# Editing a nanobody against a YCII-related domain-containing protein

The target was a YCII-related domain-containing protein: MNAMRIVQATADSEAGRMPSQQELSEMGAFNEQLVAAGIMLAGEGLHATQRGRRIHFGGTAPTVEAGPFGPASEQIAGCWLWDVRSLDEAVEWASRAPLR

The starting nanobody, numbered sequentially along its chain, was: QVQLVESGGGLVQPGGRLRLSCAASGFTFSRYTMQWYRQSPGTERELVAAINSDGTETDYGDSVKGRFTISRDNAKTTVYLEMNSLKPEDTATYYCSAYNIVLFYWGRGTQVTVSS

Every structure and effect on binding here was a computational judgment of a modelled interface, not a measurement.

## Round 1: A to G at position 50, I to R at position 101

The binder's A50, in CDR2, rested against target M18, while I101, in CDR3, only grazed target V7, S13, M27 and A77. Together, the edits were computed to be favorable, and both entered the parent sequence.

R101 lay against target S13 and P19, hydrogen-bonded to the R17 backbone and formed a salt bridge with E23. G50 scarcely reached target M18, which binder T33 now touched. Arginine's reach and charge plausibly suited this polar site, though the edits' contributions were not separated.

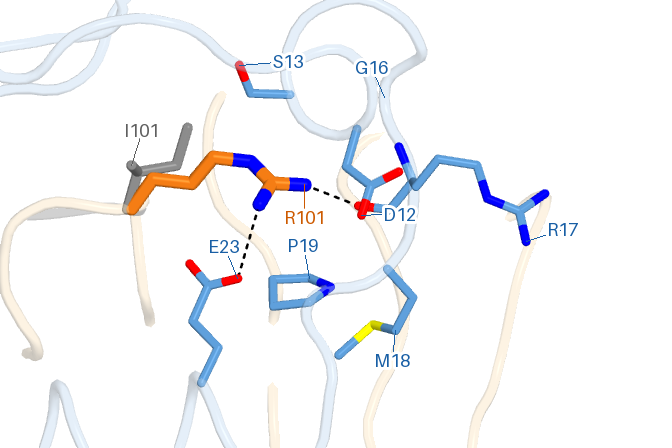
I to R at position 101 near target S13, R17, P19 and E23, with the old side chain gray, the new one orange and target residues blue. These views use one predicted model apiece and draw its polar contacts as dashes; the discussion ignores those that don't recur across predictions.

## Round 2: R to G at position 101, V to I at position 102

R101 engaged target S13, R17, P19 and E23. V102 sat against target V7, G43, E44, G78 and W80, with backbone hydrogen bonds to N31 and W80. Predicted binding was greatly reduced.

G101 merely brushed target M27 and L99. I102 kept the backbone bonds but exchanged target G43 and E44 for C79. Losing arginine's interactions was a likely cost, although isoleucine may have contributed.

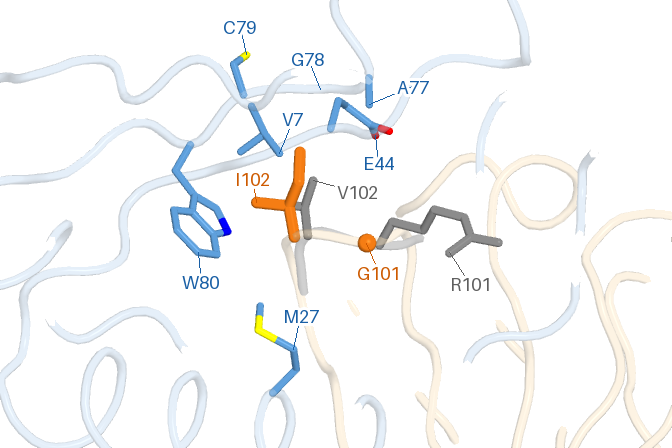
R to G at position 101 and V to I at position 102, with target V7, M27, G78 and W80.

## Round 3: T to S at position 33, R to P at position 101

T33, in CDR1, touched target M18 and P19, and R101 bridged to target E23. The pair was predicted to be severely damaging.

The binder could not be placed reliably, so no new contacts could be read. Serine removed a methyl group and proline removed a charge, and either might have mattered.

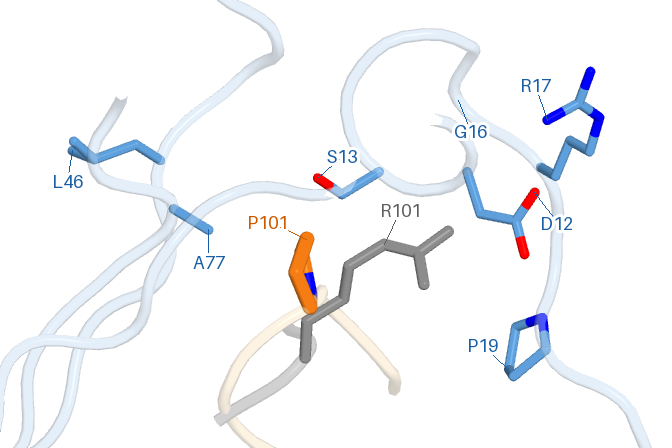
R to P at position 101, with target S13, R17 and P19.

## Round 4: R to P at position 101

This time only R101, the partner of target R17 and E23, was replaced. The calculation strongly disfavored the edit.

Again no dependable complex emerged, so proline sufficed without the serine edit. It lacks arginine's polar tip and restricts the backbone, which may have distorted CDR3.

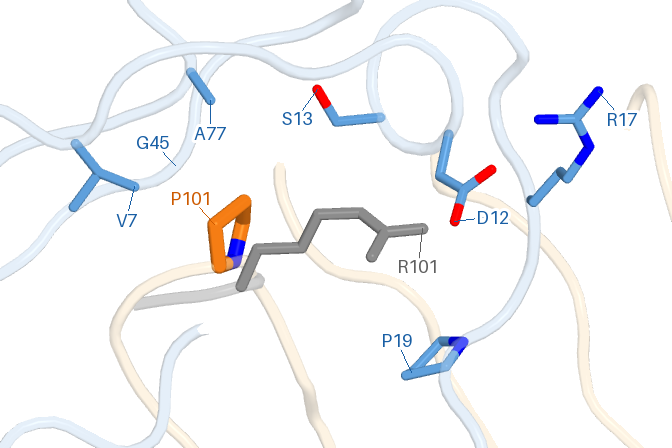
R to P at position 101, with target V7, D12, S13, R17 and P19.

## Round 5: E to D at position 57

E57, in CDR2, formed a salt bridge with target R17 and a hydrogen bond to the M18 backbone. Predicted binding was essentially unchanged, and the parent sequence kept E57.

The shorter D57 retained the backbone bond and leaned on target M18 instead of R17. The salt bridge therefore seemed dispensable.

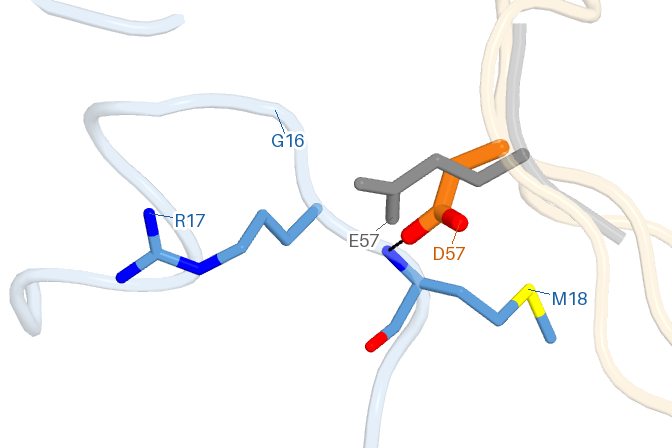
E to D at position 57, with target G16, R17 and M18.

## Round 6: L to R at position 103

L103, in CDR3, lay against target M40 and G43. The edit was predicted to be advantageous and joined the parent sequence.

R103 touched the same residues, so the contacts did not explain the gain. A positive charge near target E44 may have helped, but no salt bridge from R103 appeared in this model.

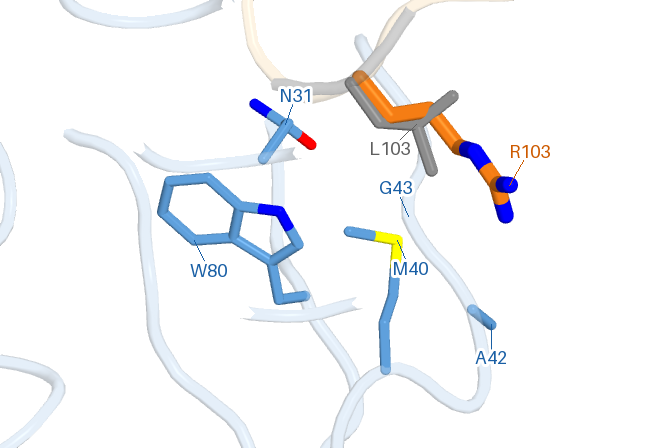
L to R at position 103, with target N31, M40 and G43.

## Round 7: N to K at position 100

N100, in CDR3, nestled against E44 and G45 on a target strand. The edit was expected to hurt considerably.

K100 reached along target G45 and L46 and hydrogen-bonded to H47. Meanwhile, binder Y99 lost its close fit with target E23, and R101 shifted from target S13 toward V7 and Q8. The longer side chain probably disturbed its CDR3 neighbors, outweighing the new bond.

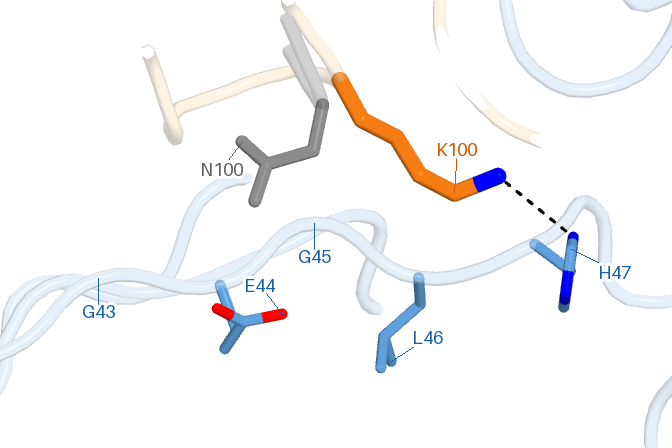
N to K at position 100, with target E44, G45, L46 and H47.

## Round 8: G to L at position 50

G50 made only glancing contact with target M18. The edit was computed to be unfavorable.

L50 pressed against target M18 and L24, but binder T33 lost M18, N52 lost its hydrogen bond to the target G16 backbone, and E57 moved off target R17. Added bulk likely crowded the target loop that these residues held.

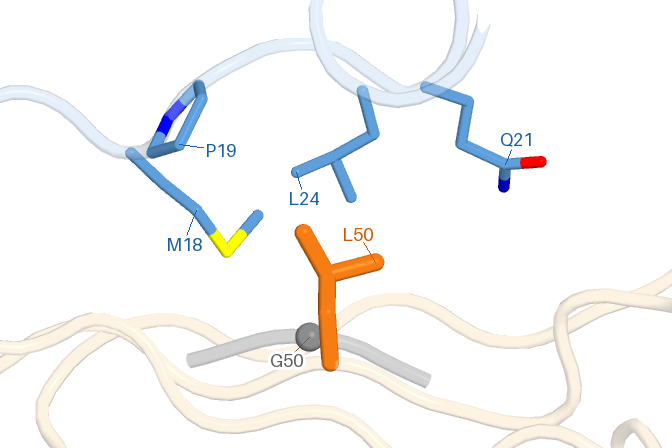
G to L at position 50, with target M18, P19 and L24.

## Round 9: D to I at position 59

D59, in CDR2, touched target Q21 and hydrogen-bonded to it. The edit was predicted to be tolerated, with no clear gain, and was not kept.

I59 contacted target M18 instead. A hydrophobic contact may have offset the lost polar one.

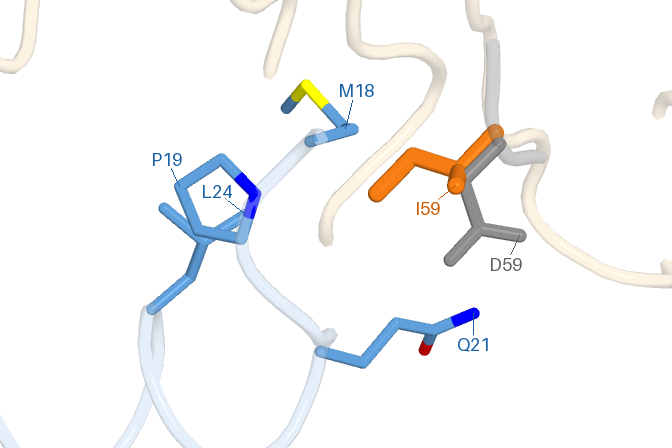
D to I at position 59, with target M18 and Q21.

## Round 10: R to T at position 31, N to T at position 100

R31, in CDR1, hydrogen-bonded to the target G45 backbone and lay against H47, while N100 touched target E44 and G45. Predicted binding was sharply reduced.

T31 contacted target L46 and H47 without the backbone bond, and T100 kept only G45. Binder R101 also lost target S13 and its bond to R17, gaining one to Q8. The interface apparently shifted, but neither edit could be singled out.

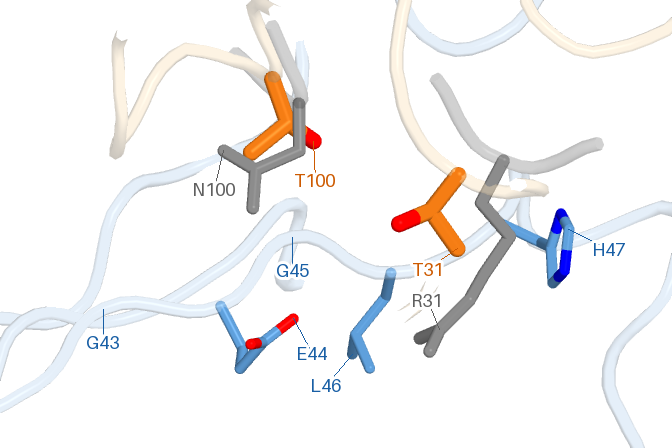
R to T at position 31 and N to T at position 100, with target E44, G45, L46 and H47.

## Round 11: R to Y at position 103

R103 rested on target M40 and G43. The calculation heavily disfavored the replacement.

Y103 touched the same residues, while binder Y99 lost its snug contact with target E23. These changes explained little. Since leucine had also fared worse than arginine, charge may have mattered here, and the rigid ring may have fitted poorly.

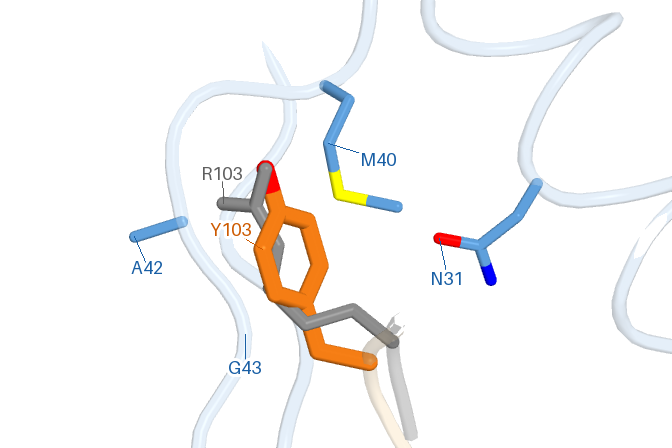
R to Y at position 103, with target N31, M40 and G43.

## Round 12: N to I at position 100

N100 sat beside target E44 and G45. The edit was predicted to be highly damaging.

The modelled arrangement was too uncertain to interpret. Taken with the lysine result, this suggested that the position needed asparagine's compact, polar shape, which neither a long chain nor a branched hydrophobic one supplied.

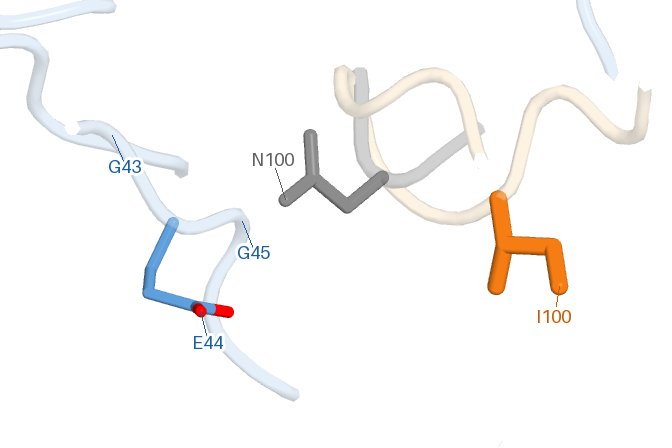
N to I at position 100, with target G43, E44 and G45.

## Round 13: R to I at position 101, R to G at position 103

R101 linked to target R17 and E23, and R103 touched target M40 and G43. Together, the edits were computed to be very unfavorable.

No trustworthy binding geometry resulted. The starting design had a defined interface with I101, so isoleucine alone was an incomplete explanation. Removing both positive charges near an acidic surface, or loosening CDR3 with glycine, may have been responsible.

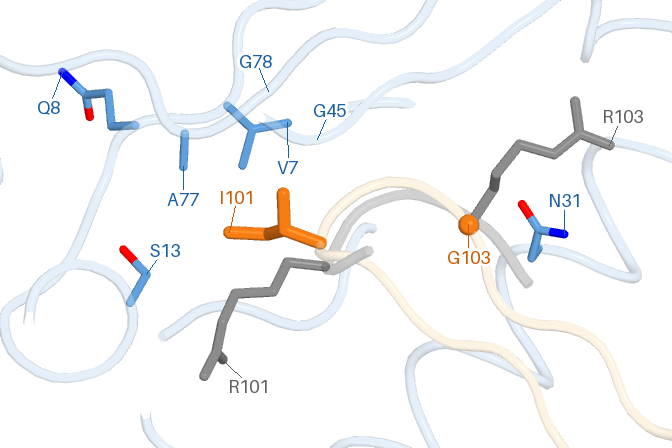
R to I at position 101 and R to G at position 103, with target V7, S13, N31 and G45.

## Round 14: Y to T at position 99

Y99, in CDR3, lay against target P19, E23, L24 and M27 and hydrogen-bonded to E23. The edit was expected to hurt badly.

The prediction did not settle on a credible complex. Threonine was probably too short to cover this hydrophobic patch or to reach target E23 with its hydroxyl.

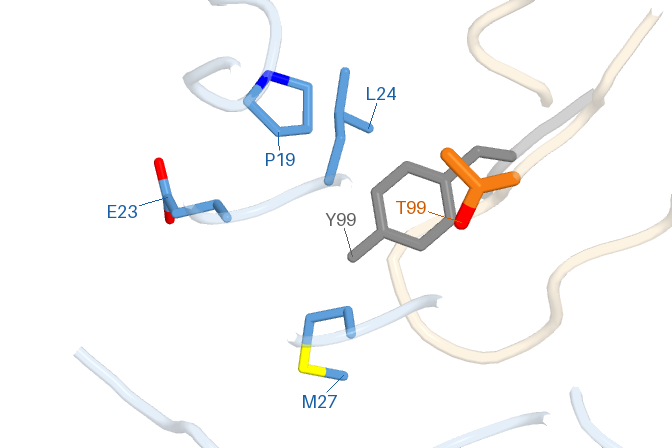
Y to T at position 99, with target P19, E23, L24 and M27.

## Round 15: Y to M at position 32, E to L at position 57

Y32, in CDR1, hydrogen-bonded to target E44. E57 touched target R17 and bonded to the M18 backbone. Predicted binding was greatly reduced.

M32 made no consistent target contact, and L57 kept R17 but lost the backbone bond. Aspartate had preserved that bond and been tolerated, making its loss a plausible cause, though the methionine edit could not be excluded.

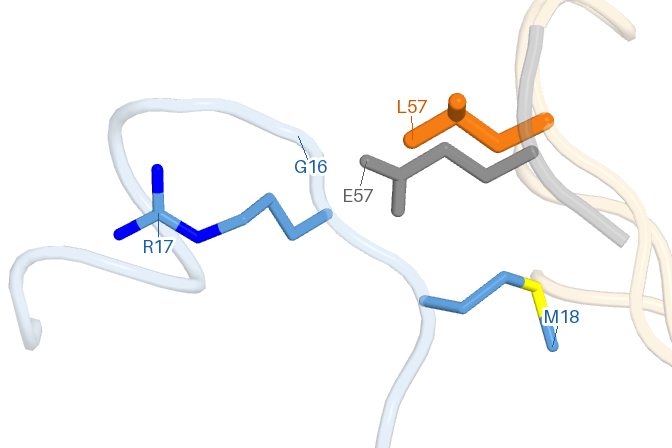
E to L at position 57, with target G16, R17 and M18.

## Round 16: Y to E at position 32

Here Y32, with its hydrogen bond to target E44, was replaced alone. The edit was favored by the calculation and carried forward.

E32 had no persistent target contact either. However, binder R103 left target M40, forming a salt bridge with E44 and a hydrogen bond to the G43 backbone, and binder R31 gained target L46. The benefit therefore seemed indirect. Because methionine had also removed the tyrosine bond, glutamate may have done more than vacate space, perhaps orienting nearby arginines.

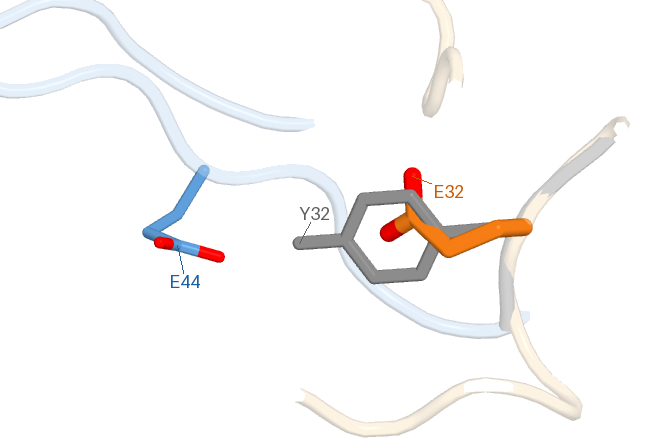
Y to E at position 32, with target E44.

## The final design

The best design combined Y to E at position 32, A to G at position 50, I to R at position 101 and L to R at position 103. Its predicted binding was greatly improved over the start, with a confidently modelled interface.

Its sequence was: QVQLVESGGGLVQPGGRLRLSCAASGFTFSRETMQWYRQSPGTERELVAGINSDGTETDYGDSVKGRFTISRDNAKTTVYLEMNSLKPEDTATYYCSAYNRVRFYWGRGTQVTVSS

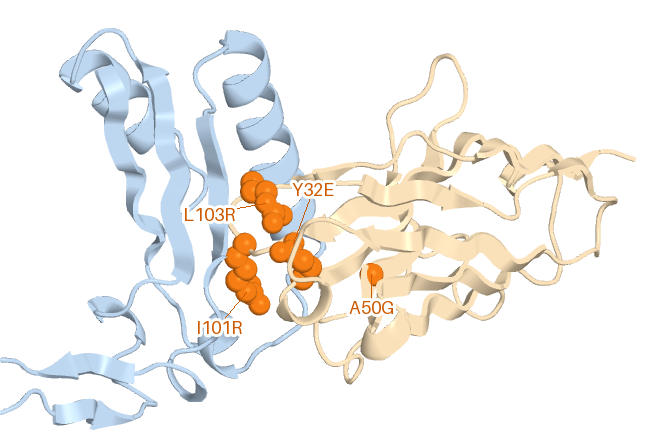
The final complex, with the target pale blue, the binder pale orange and side chains differing from the start as orange spheres.

## What the target wanted from a binder

The predictions favored an interface centered on CDR3: aromatic Y99 against target P19, E23, L24 and M27, compact polar N100 beside G45, and long, positive R101 and R103 reaching E23 and E44. Binder V102 supplied a small hydrophobic side chain and backbone bonds to target N31 and W80, while F104, never edited, covered the target helix from L24 to N31.

Around this core, the favored design placed R31 near target E44 and G45, glutamate at binder position 32, and glycine at 50, leaving room for target M18. Position 57 accepted either acidic residue, both bonding to that methionine's backbone, and position 59 tolerated aspartate or isoleucine.

The calculations argued against threonine at 99, lysine or isoleucine at 100, proline at 101, tyrosine at 103 and leucine at 50. Extra contacts at an edited position were not enough to improve predicted binding when neighboring residues lost theirs.